# Antibody substitutions against a fungal CFEM domain protein

This site asks an antibody to satisfy several kinds of chemistry at once. Aromatic rings offer surface to bury, but they lie among charged side chains and loop backbone whose polar groups need partners once water is displaced. The target is an extracellular membrane CFEM domain-containing protein from sordariomyceta, and the binder is an antibody Fv. Every structure and binding effect described here is computed by a predictive model, and none is measured.

Target sequence: MKFMYLGLLLSATTAYACGDNAYRCKNPDKSVAQMWEVTHKICNNLKEDDCYCSHWAEYYCDPYGDNIQKFKDACVNEGDNWYWNEC

Starting Fv: VH: EVQLVESGGGLVKPGGSLRLSCAASGFDLDDYAMHWVRQTPEKRLEWVATIGLNPSRTYFPDSVKGRFTISRDNAKNSLYLQMNSLRAEDTAVYYCARGLPNDYPDNIFVMAVWGQGTTVTVSS VL: DIVMTQTPLSLSVTPGQPASISCKSSQRLDIRNGDNFLNWYLQKPGQSPQLLIYYATNRESGVPDRFSGSGSGTDFTLKISRVEAEDVGVYYCMQHLQIPLTFGGGTKVEIK

Co-folded model of the target and the binder:
Amino acid sequence: MKFMYLGLLLSATTAYACGDNAYRCKNPDKSVAQMWEVTHKICNNLKEDDCYCSHWAEYYCDPYGDNIQKFKDACVNEGDNWYWNEC
Amino acid sequence: EVQLVESGGGLVKPGGSLRLSCAASGFDLDDYAMHWVRQTPEKRLEWVATIGLNPSRTYFPDSVKGRFTISRDNAKNSLYLQMNSLRAEDTAVYYCARGLPNDYPDNIFVMAVWGQGTTVTVSS
Amino acid sequence: DIVMTQTPLSLSVTPGQPASISCKSSQRLDIRNGDNFLNWYLQKPGQSPQLLIYYATNRESGVPDRFSGSGSGTDFTLKISRVEAEDVGVYYCMQHLQIPLTFGGGTKVEIK
Repeated sequence: MKFMYLGLLLSATTAYACGDNAYRCKNPDKSVAQMWEVTHKICNNLKEDDCYCSHWAEYYCDPYGDNIQKFKDACVNEGDNWYWNEC
Repeated sequence: EVQLVESGGGLVKPGGSLRLSCAASGFDLDDYAMHWVRQTPEKRLEWVATIGLNPSRTYFPDSVKGRFTISRDNAKNSLYLQMNSLRAEDTAVYYCARGLPNDYPDNIFVMAVWGQGTTVTVSS
Repeated sequence: DIVMTQTPLSLSVTPGQPASISCKSSQRLDIRNGDNFLNWYLQKPGQSPQLLIYYATNRESGVPDRFSGSGSGTDFTLKISRVEAEDVGVYYCMQHLQIPLTFGGGTKVEIK
């Protein structure tokens, strides 16, 4: 069953919707709230905007330009078992 | 004290252009999403534009998309609305507004602080 | 677009009596994460709008506790337990679940 179309429809109408290059920090040893705090901290430090990823039902960071790689690097630099995924 | 002060309103003919300014004081603009909301003569409130912390992240309703541009100059602590191809239905009091602190999801769209407004009249 | 419908359009209230204002949205406002993306504003005569309630129920700092918000999904209510002269003005609800951000048409509250 599908659906690849859900993301397109939601990004067209949802306030705060993530763009094409949205990322969050993840750690399998941490709660959703703890991973969000790290994602938000890094995003805010880069002066980038949070966004909602309807595909994963989670809040992400929507960085632009050079800040994409800076976000990814900052996630990994949080420590062991930290990584990132895309919306 | 936190304040927003709009300026640049005036009388303009249809098809004309106008640039509104919003001077912020008492807080750093670069920490907040910023908005423009207008109030029509019928007292309806209409959202007009939003700009994120990143100046490239902008949002508009279809009624003004392509005609209006929102920008920020964080060094001058100022927000701008460039309005082109103005129409009679753009006649309104224009407010700038600041979101809540960006420490809770979706807070950027909770318009907590408003300026006093500046009046734009589009008339032949 | 999410349409926000307010009732009544106006009401006259004897000082000290309660008032209740309804806001209905054309779509549920709680589908993202369970929060209701609904705010209430008051515009007093000659003033700009001011935030009263955010996320349907949270009172903004400095707002008197006689104001309360309730409701969920599509049906929301602002209550004033005892109306005072300073509460006169137009009350607006607003949704921020999706763009375009949309306001209700307003409810004018007067003292009689």

Residues are numbered sequentially along each chain, without an antibody numbering scheme. In the starting model, CDR-H2 meets target Lys47, Glu48 and Asp49, while CDR-H3 and the light chain gather around target Ala15, Tyr16 and Tyr59. Each design is compared with the parent sequence, meaning the best one so far.

## Heavy-chain F109M

Heavy-chain F109M leaves predicted affinity about the same. Phe109 in CDR-H3 rests against target Ala15 and Tyr16, whereas methionine keeps only Tyr16. A flexible hydrophobic side chain seems an adequate stand-in, but the parent sequence keeps phenylalanine.

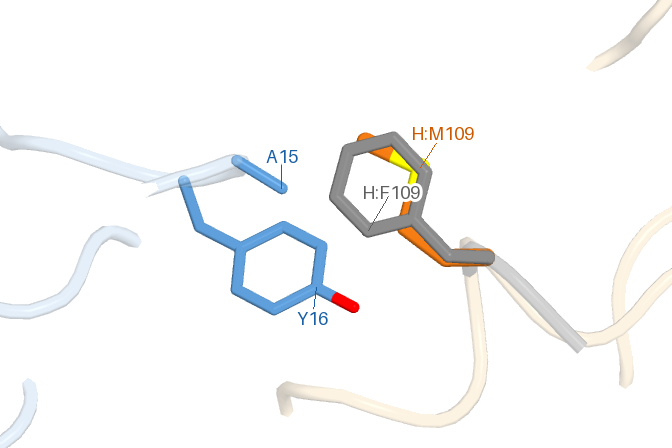
Heavy-chain F109M beside target Ala15 and Tyr16, with the old side chain gray, the new one orange and target residues blue. In every panel, a dashed line is a polar contact in that particular model; the text goes by what most predictions agree on, which may be fewer bonds.

## Heavy-chain P105S and D106T

Together, heavy-chain P105S and D106T rank far worse and are dropped. In the parent CDR-H3, Pro105 lies against target Trp36 and Tyr59, while Asp106 touches target Tyr16 and hydrogen-bonds to Tyr59. The variant cannot be placed reliably. Losing proline may loosen the loop, though neither substitution is isolated.

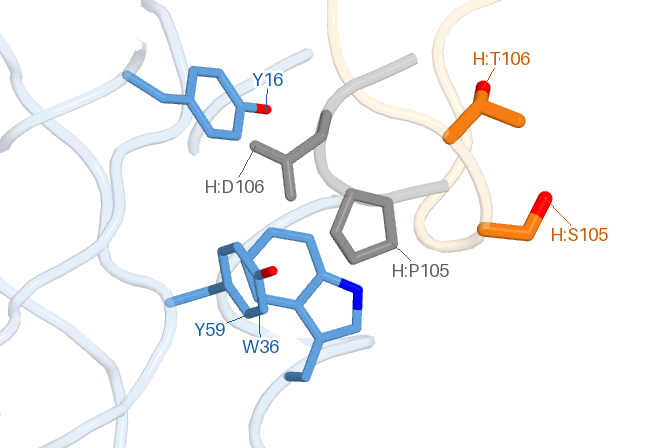
Heavy-chain P105S and D106T overlaid on the parent pose, with target Tyr16, Trp36 and Tyr59.

## Heavy-chain G52Y and light-chain N33L

Predicted affinity is lower with heavy-chain G52Y and light-chain N33L, so the parent sequence stands. Gly52 in CDR-H2 only grazes target Asp49, and Asn33 in CDR-L1 hydrogen-bonds to target Tyr59. Tyrosine might crowd the glycine's position, and leucine's side chain cannot hydrogen-bond, but there is no dependable pose to tell these explanations apart.

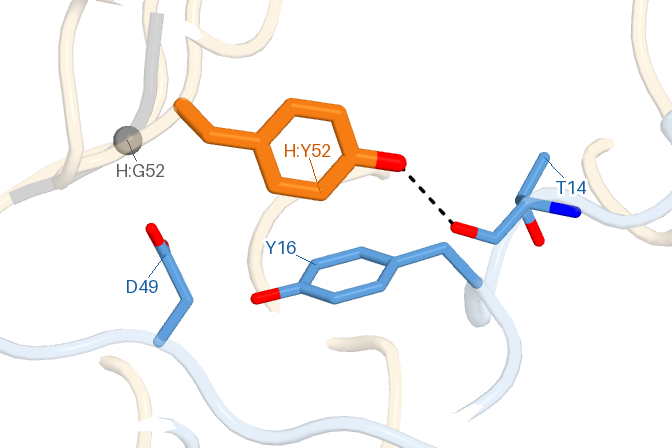
Heavy-chain G52Y with target Thr14, Tyr16 and Asp49.

## Heavy-chain N54W

The heavy-chain N54W design is expected to be a much weaker binder and is set aside. Asn54 in CDR-H2 hydrogen-bonds to target Glu48 and sits against Tyr64, while its backbone bonds to target Lys47 and Asp49. The new contacts are uncertain, but a bulky indole probably cannot fit this close polar network.

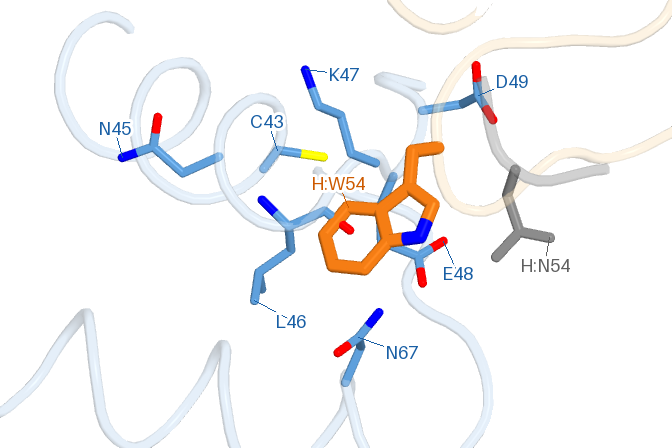
Heavy-chain N54W superposed on the parent pose, near target Lys47, Glu48 and Asp49.

## Light-chain R32P

Light-chain R32P ranks far lower and is not kept. Arg32 in CDR-L1 hydrogen-bonds to the backbone of target Ala15, lies along target Tyr52 and Tyr59, and bonds to Tyr52 through its own backbone. No trustworthy pose emerges with proline, which may distort the loop or offer too little surface to the target's rings.

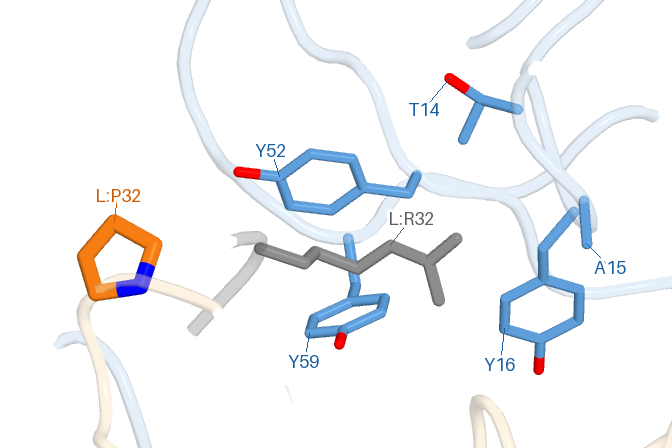
Light-chain R32P laid onto the parent pose, with target Ala15, Tyr52 and Tyr59.

## Light-chain R32I and I99P

Combining light-chain R32I and I99P gives much lower predicted affinity, and neither is retained. Besides replacing the arginine, this alters CDR-L3, where Ile99 touches target Ala15 and pairs backbone to backbone with Thr13. Proline lacks an amide hydrogen and could disrupt that pairing, but the complex is too uncertain to assign blame.

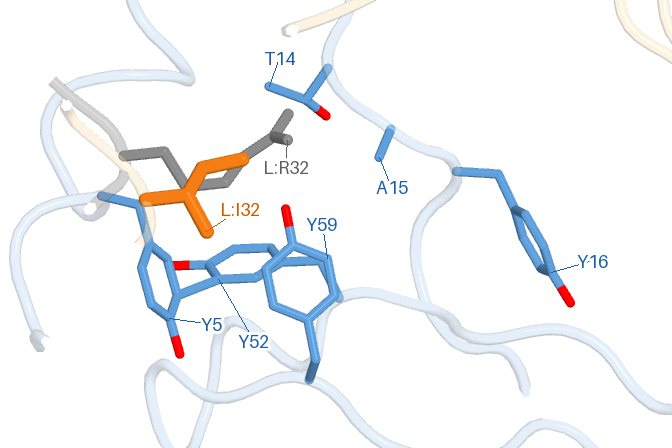
Light-chain R32I with target Ala15, Tyr16, Tyr52 and Tyr59.

## Light-chain R59L and Q98E

With light-chain R59L and Q98E, the design ranks about level with the parent sequence, which stays in place. Position 59 in CDR-L2 makes no consistent target contact with either side chain. Position 98 in CDR-L3 only brushes target Thr13, Thr14 and Ala15, before and after. Both changes in charge appear too peripheral to matter.

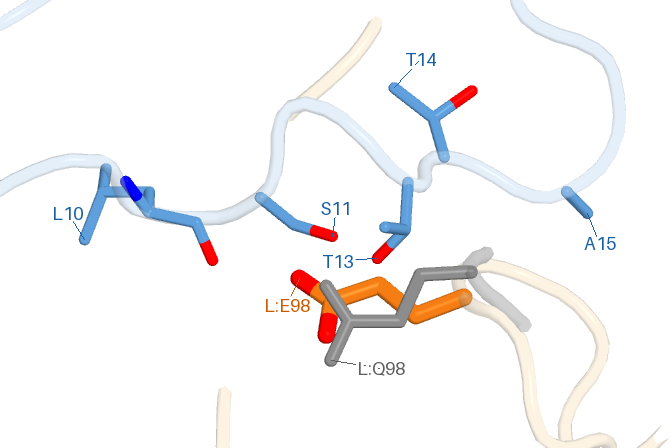
Light-chain Q98E near target Thr13, Thr14 and Ala15.

## Heavy-chain Y59M

Predicted affinity is essentially unchanged by heavy-chain Y59M. The CDR-H2 tyrosine scarcely reaches target Tyr16, whereas methionine settles against that ring, as does heavy-chain Arg57. The added contact brings no evident benefit, and the parent sequence remains as it is.

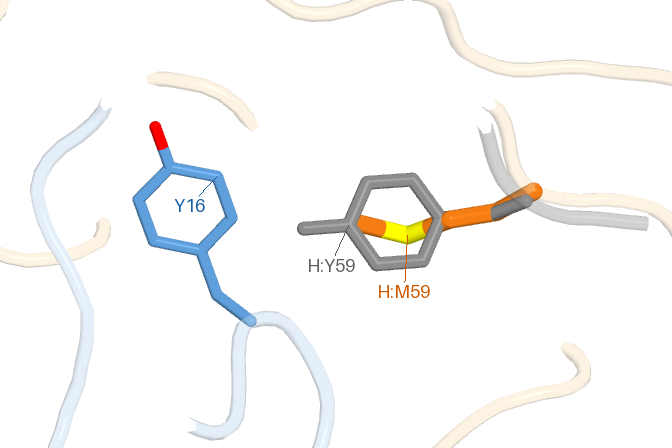
Heavy-chain Y59M beside target Tyr16.

## Heavy-chain G52A and light-chain R32Q

The design carrying heavy-chain G52A and light-chain R32Q ranks far worse and is discarded. Alanine adds a methyl group near target Asp49, and glutamine shortens and neutralizes the side chain that reaches target Ala15, Tyr52 and Tyr59. Either could be responsible, and the model gives no reliable arrangement to inspect.

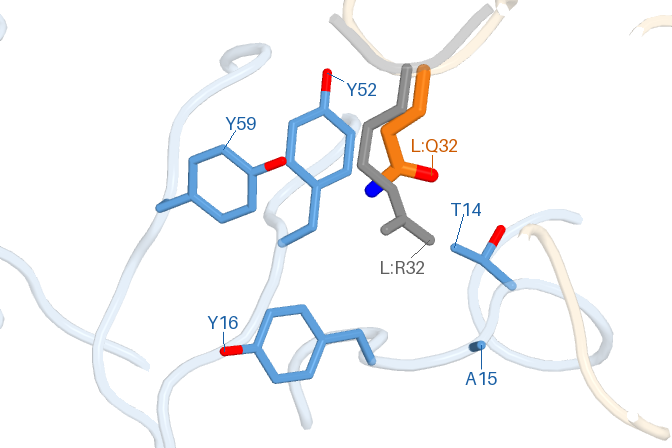
Light-chain R32Q overlaid on the parent pose, with target Ala15, Tyr52 and Tyr59.

## Heavy-chain Y59M and D106P

Heavy-chain Y59M with D106P ranks far better, and both enter the parent sequence. Pro106 gives up the aspartate's contact with target Tyr16 and its hydrogen bond to target Tyr59, and nestles against target Trp36, Asp50 and Tyr59. Heavy-chain Met59 has no persistent contact here. Since Y59M alone is neutral, proline is the likely source of the gain.

The neighbours adjust too. Heavy-chain Tyr104 gains a hydrogen bond to target Glu58, and light-chain Phe37 meets target Tyr16. Meanwhile, heavy-chain Arg57 and Pro105 lose their packing against target Asp62 and Trp36 respectively, and heavy-chain Asn102 loses its backbone bond to target His40. Proline plausibly holds CDR-H3 in a favorable shape while presenting a nonpolar ring to the aromatics.

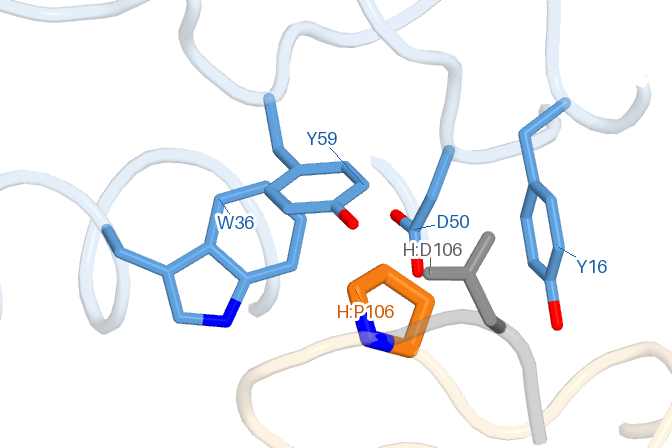
Heavy-chain D106P among target Tyr16, Trp36, Asp50 and Tyr59.

## Heavy-chain P106R

Heavy-chain P106R lowers predicted affinity, so proline stays. Arginine still touches target Tyr59 and adds a backbone hydrogen bond to Tyr16, but it leaves Trp36 and Asp50. Heavy-chain Asn102 and Pro105 recover their earlier contacts, while heavy-chain Tyr104 loses target Glu58 and Tyr59. This partial return to the old arrangement suggests that proline helps position its neighbours.

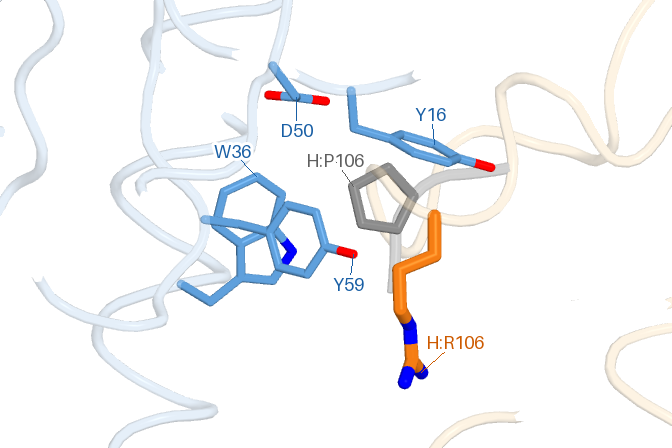
Heavy-chain P106R with target Tyr16, Trp36, Asp50 and Tyr59.

## Heavy-chain P105A and light-chain H96F

A much weaker binder is expected from heavy-chain P105A with light-chain H96F, and the pair is dropped. In the parent, Pro105 lies against target Tyr59, and His96 in CDR-L3 hydrogen-bonds to target Tyr16. The variant has no well-defined pose. A more flexible CDR-H3, the loss of histidine's polar nitrogens, or both could account for this.

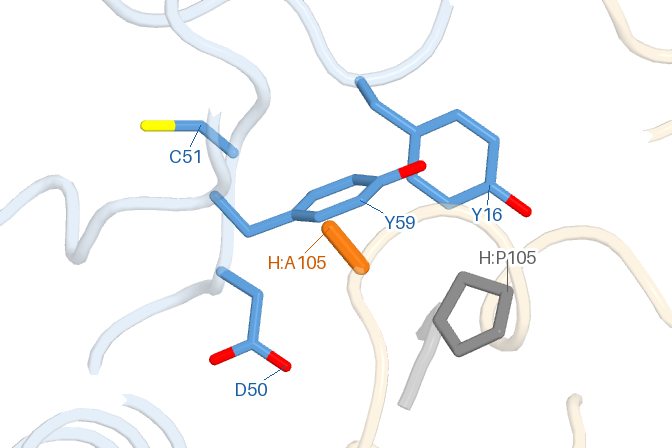
Heavy-chain P105A superposed on the parent pose, with target Tyr16, Asp50, Cys51 and Tyr59.

## Heavy-chain R57Q

Predicted affinity is far lower with heavy-chain R57Q, and arginine is retained. Arg57 in CDR-H2 lies against target Asp49 and hydrogen-bonds to the backbone of Ala17 and Asp50. Glutamine keeps Asp49 but trades those bonds for packing and a hydrogen bond with target Tyr64.

Light-chain Phe37 and His96 also lose target Tyr16, although heavy-chain Met59 picks it up and light-chain Ile99 gains packing with target Thr13. Arginine's reach and positive charge probably suit this acidic patch in a way that glutamine cannot.

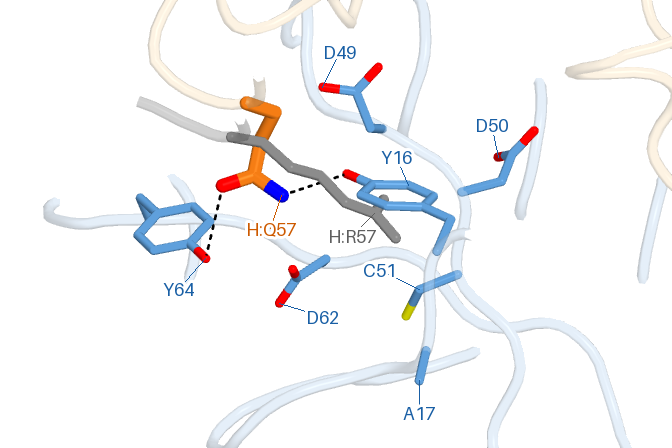
Heavy-chain R57Q with target Ala17, Asp49, Asp50, Asp62 and Tyr64.

## Heavy-chain Y104W and P106Y

Heavy-chain Y104W plus P106Y ranks lower, leaving the parent sequence unchanged. Tyr104 touches target Trp36 and Tyr59 and hydrogen-bonds to Glu58, whereas tryptophan finds no stable contact. Tyr106 engages target Tyr16 and Tyr59 but misses Trp36 and Asp50. Heavy-chain Pro105 regains target Trp36, and light-chain Arg32 loses its backbone bond to target Tyr52. The larger rings seem to fit less well, though their effects cannot be separated.

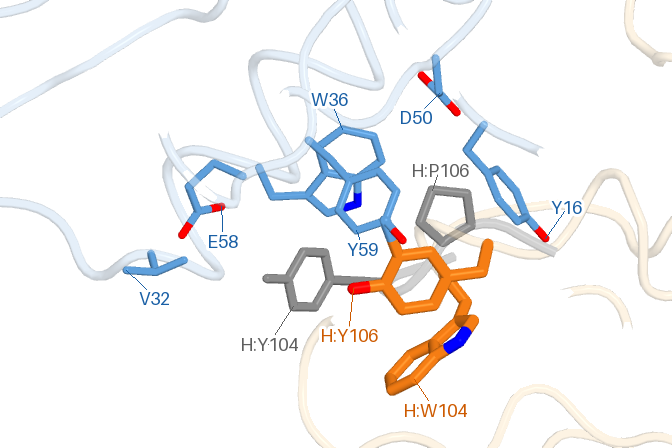
Heavy-chain Y104W and P106Y with target Tyr16, Trp36, Asp50, Glu58 and Tyr59.

## Light-chain R32F

Light-chain R32F has higher predicted affinity and is carried forward. In this parent, Arg32 touches target Thr14 and Tyr52, with a backbone hydrogen bond to the latter. Phenylalanine loses that bond but keeps both packing partners and adds target Tyr16. Elsewhere, heavy-chain Asn102 gains a hydrogen bond to target His40. A broad face against the tyrosines appears more useful here than positive charge.

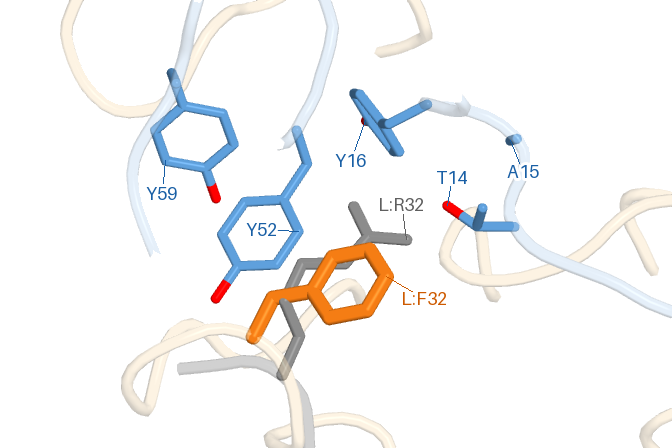
Light-chain R32F with target Thr14, Tyr16 and Tyr52.

## The final design and what the target wants

The best design carries heavy-chain Y59M and D106P with light-chain R32F. It ranks far better than the start, and its predicted interface is moderately confident.

Final Fv: VH: EVQLVESGGGLVKPGGSLRLSCAASGFDLDDYAMHWVRQTPEKRLEWVATIGLNPSRTMFPDSVKGRFTISRDNAKNSLYLQMNSLRAEDTAVYYCARGLPNDYPPNIFVMAVWGQGTTVTVSS VL: DIVMTQTPLSLSVTPGQPASISCKSSQRLDIFNGDNFLNWYLQKPGQSPQLLIYYATNRESGVPDRFSGSGSGTDFTLKISRVEAEDVGVYYCMQHLQIPLTFGGGTKVEIK

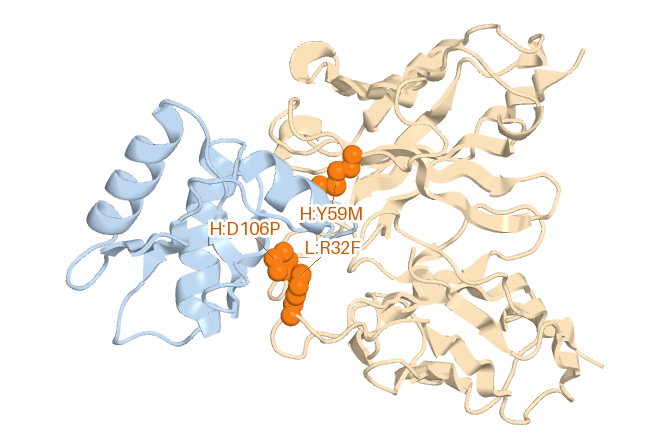
The whole final complex, with the target pale blue, the binder pale orange and side chains that differ from the start as orange spheres.

The predictions favor a compact, proline-braced CDR-H3 against target Trp36 and Tyr59, with heavy-chain Pro105 and Pro106 beside a Tyr104 that bonds to target Glu58. Around target Tyr16, they favor an aromatic ring at light-chain 32, retain the hydrogen bond from light-chain His96, and accept phenylalanine or methionine at heavy-chain 109. Along the charged stretch from target Lys47 to Asp50, they prefer a small polar asparagine at heavy-chain 54 and a long, cationic arginine at heavy-chain 57.

The substitutions tried at heavy-chain 59 and light-chain 59 and 98 make little predicted difference. The clearest things to avoid are tryptophan at heavy-chain 54, glutamine at heavy-chain 57, arginine in place of heavy-chain Pro106, and proline at light-chain 32. Paired substitutions also argue, less conclusively, against enlarging heavy-chain Gly52, putting bigger rings at heavy-chain 104 and 106, or replacing heavy-chain Pro105 or light-chain Asn33, His96 and Ile99.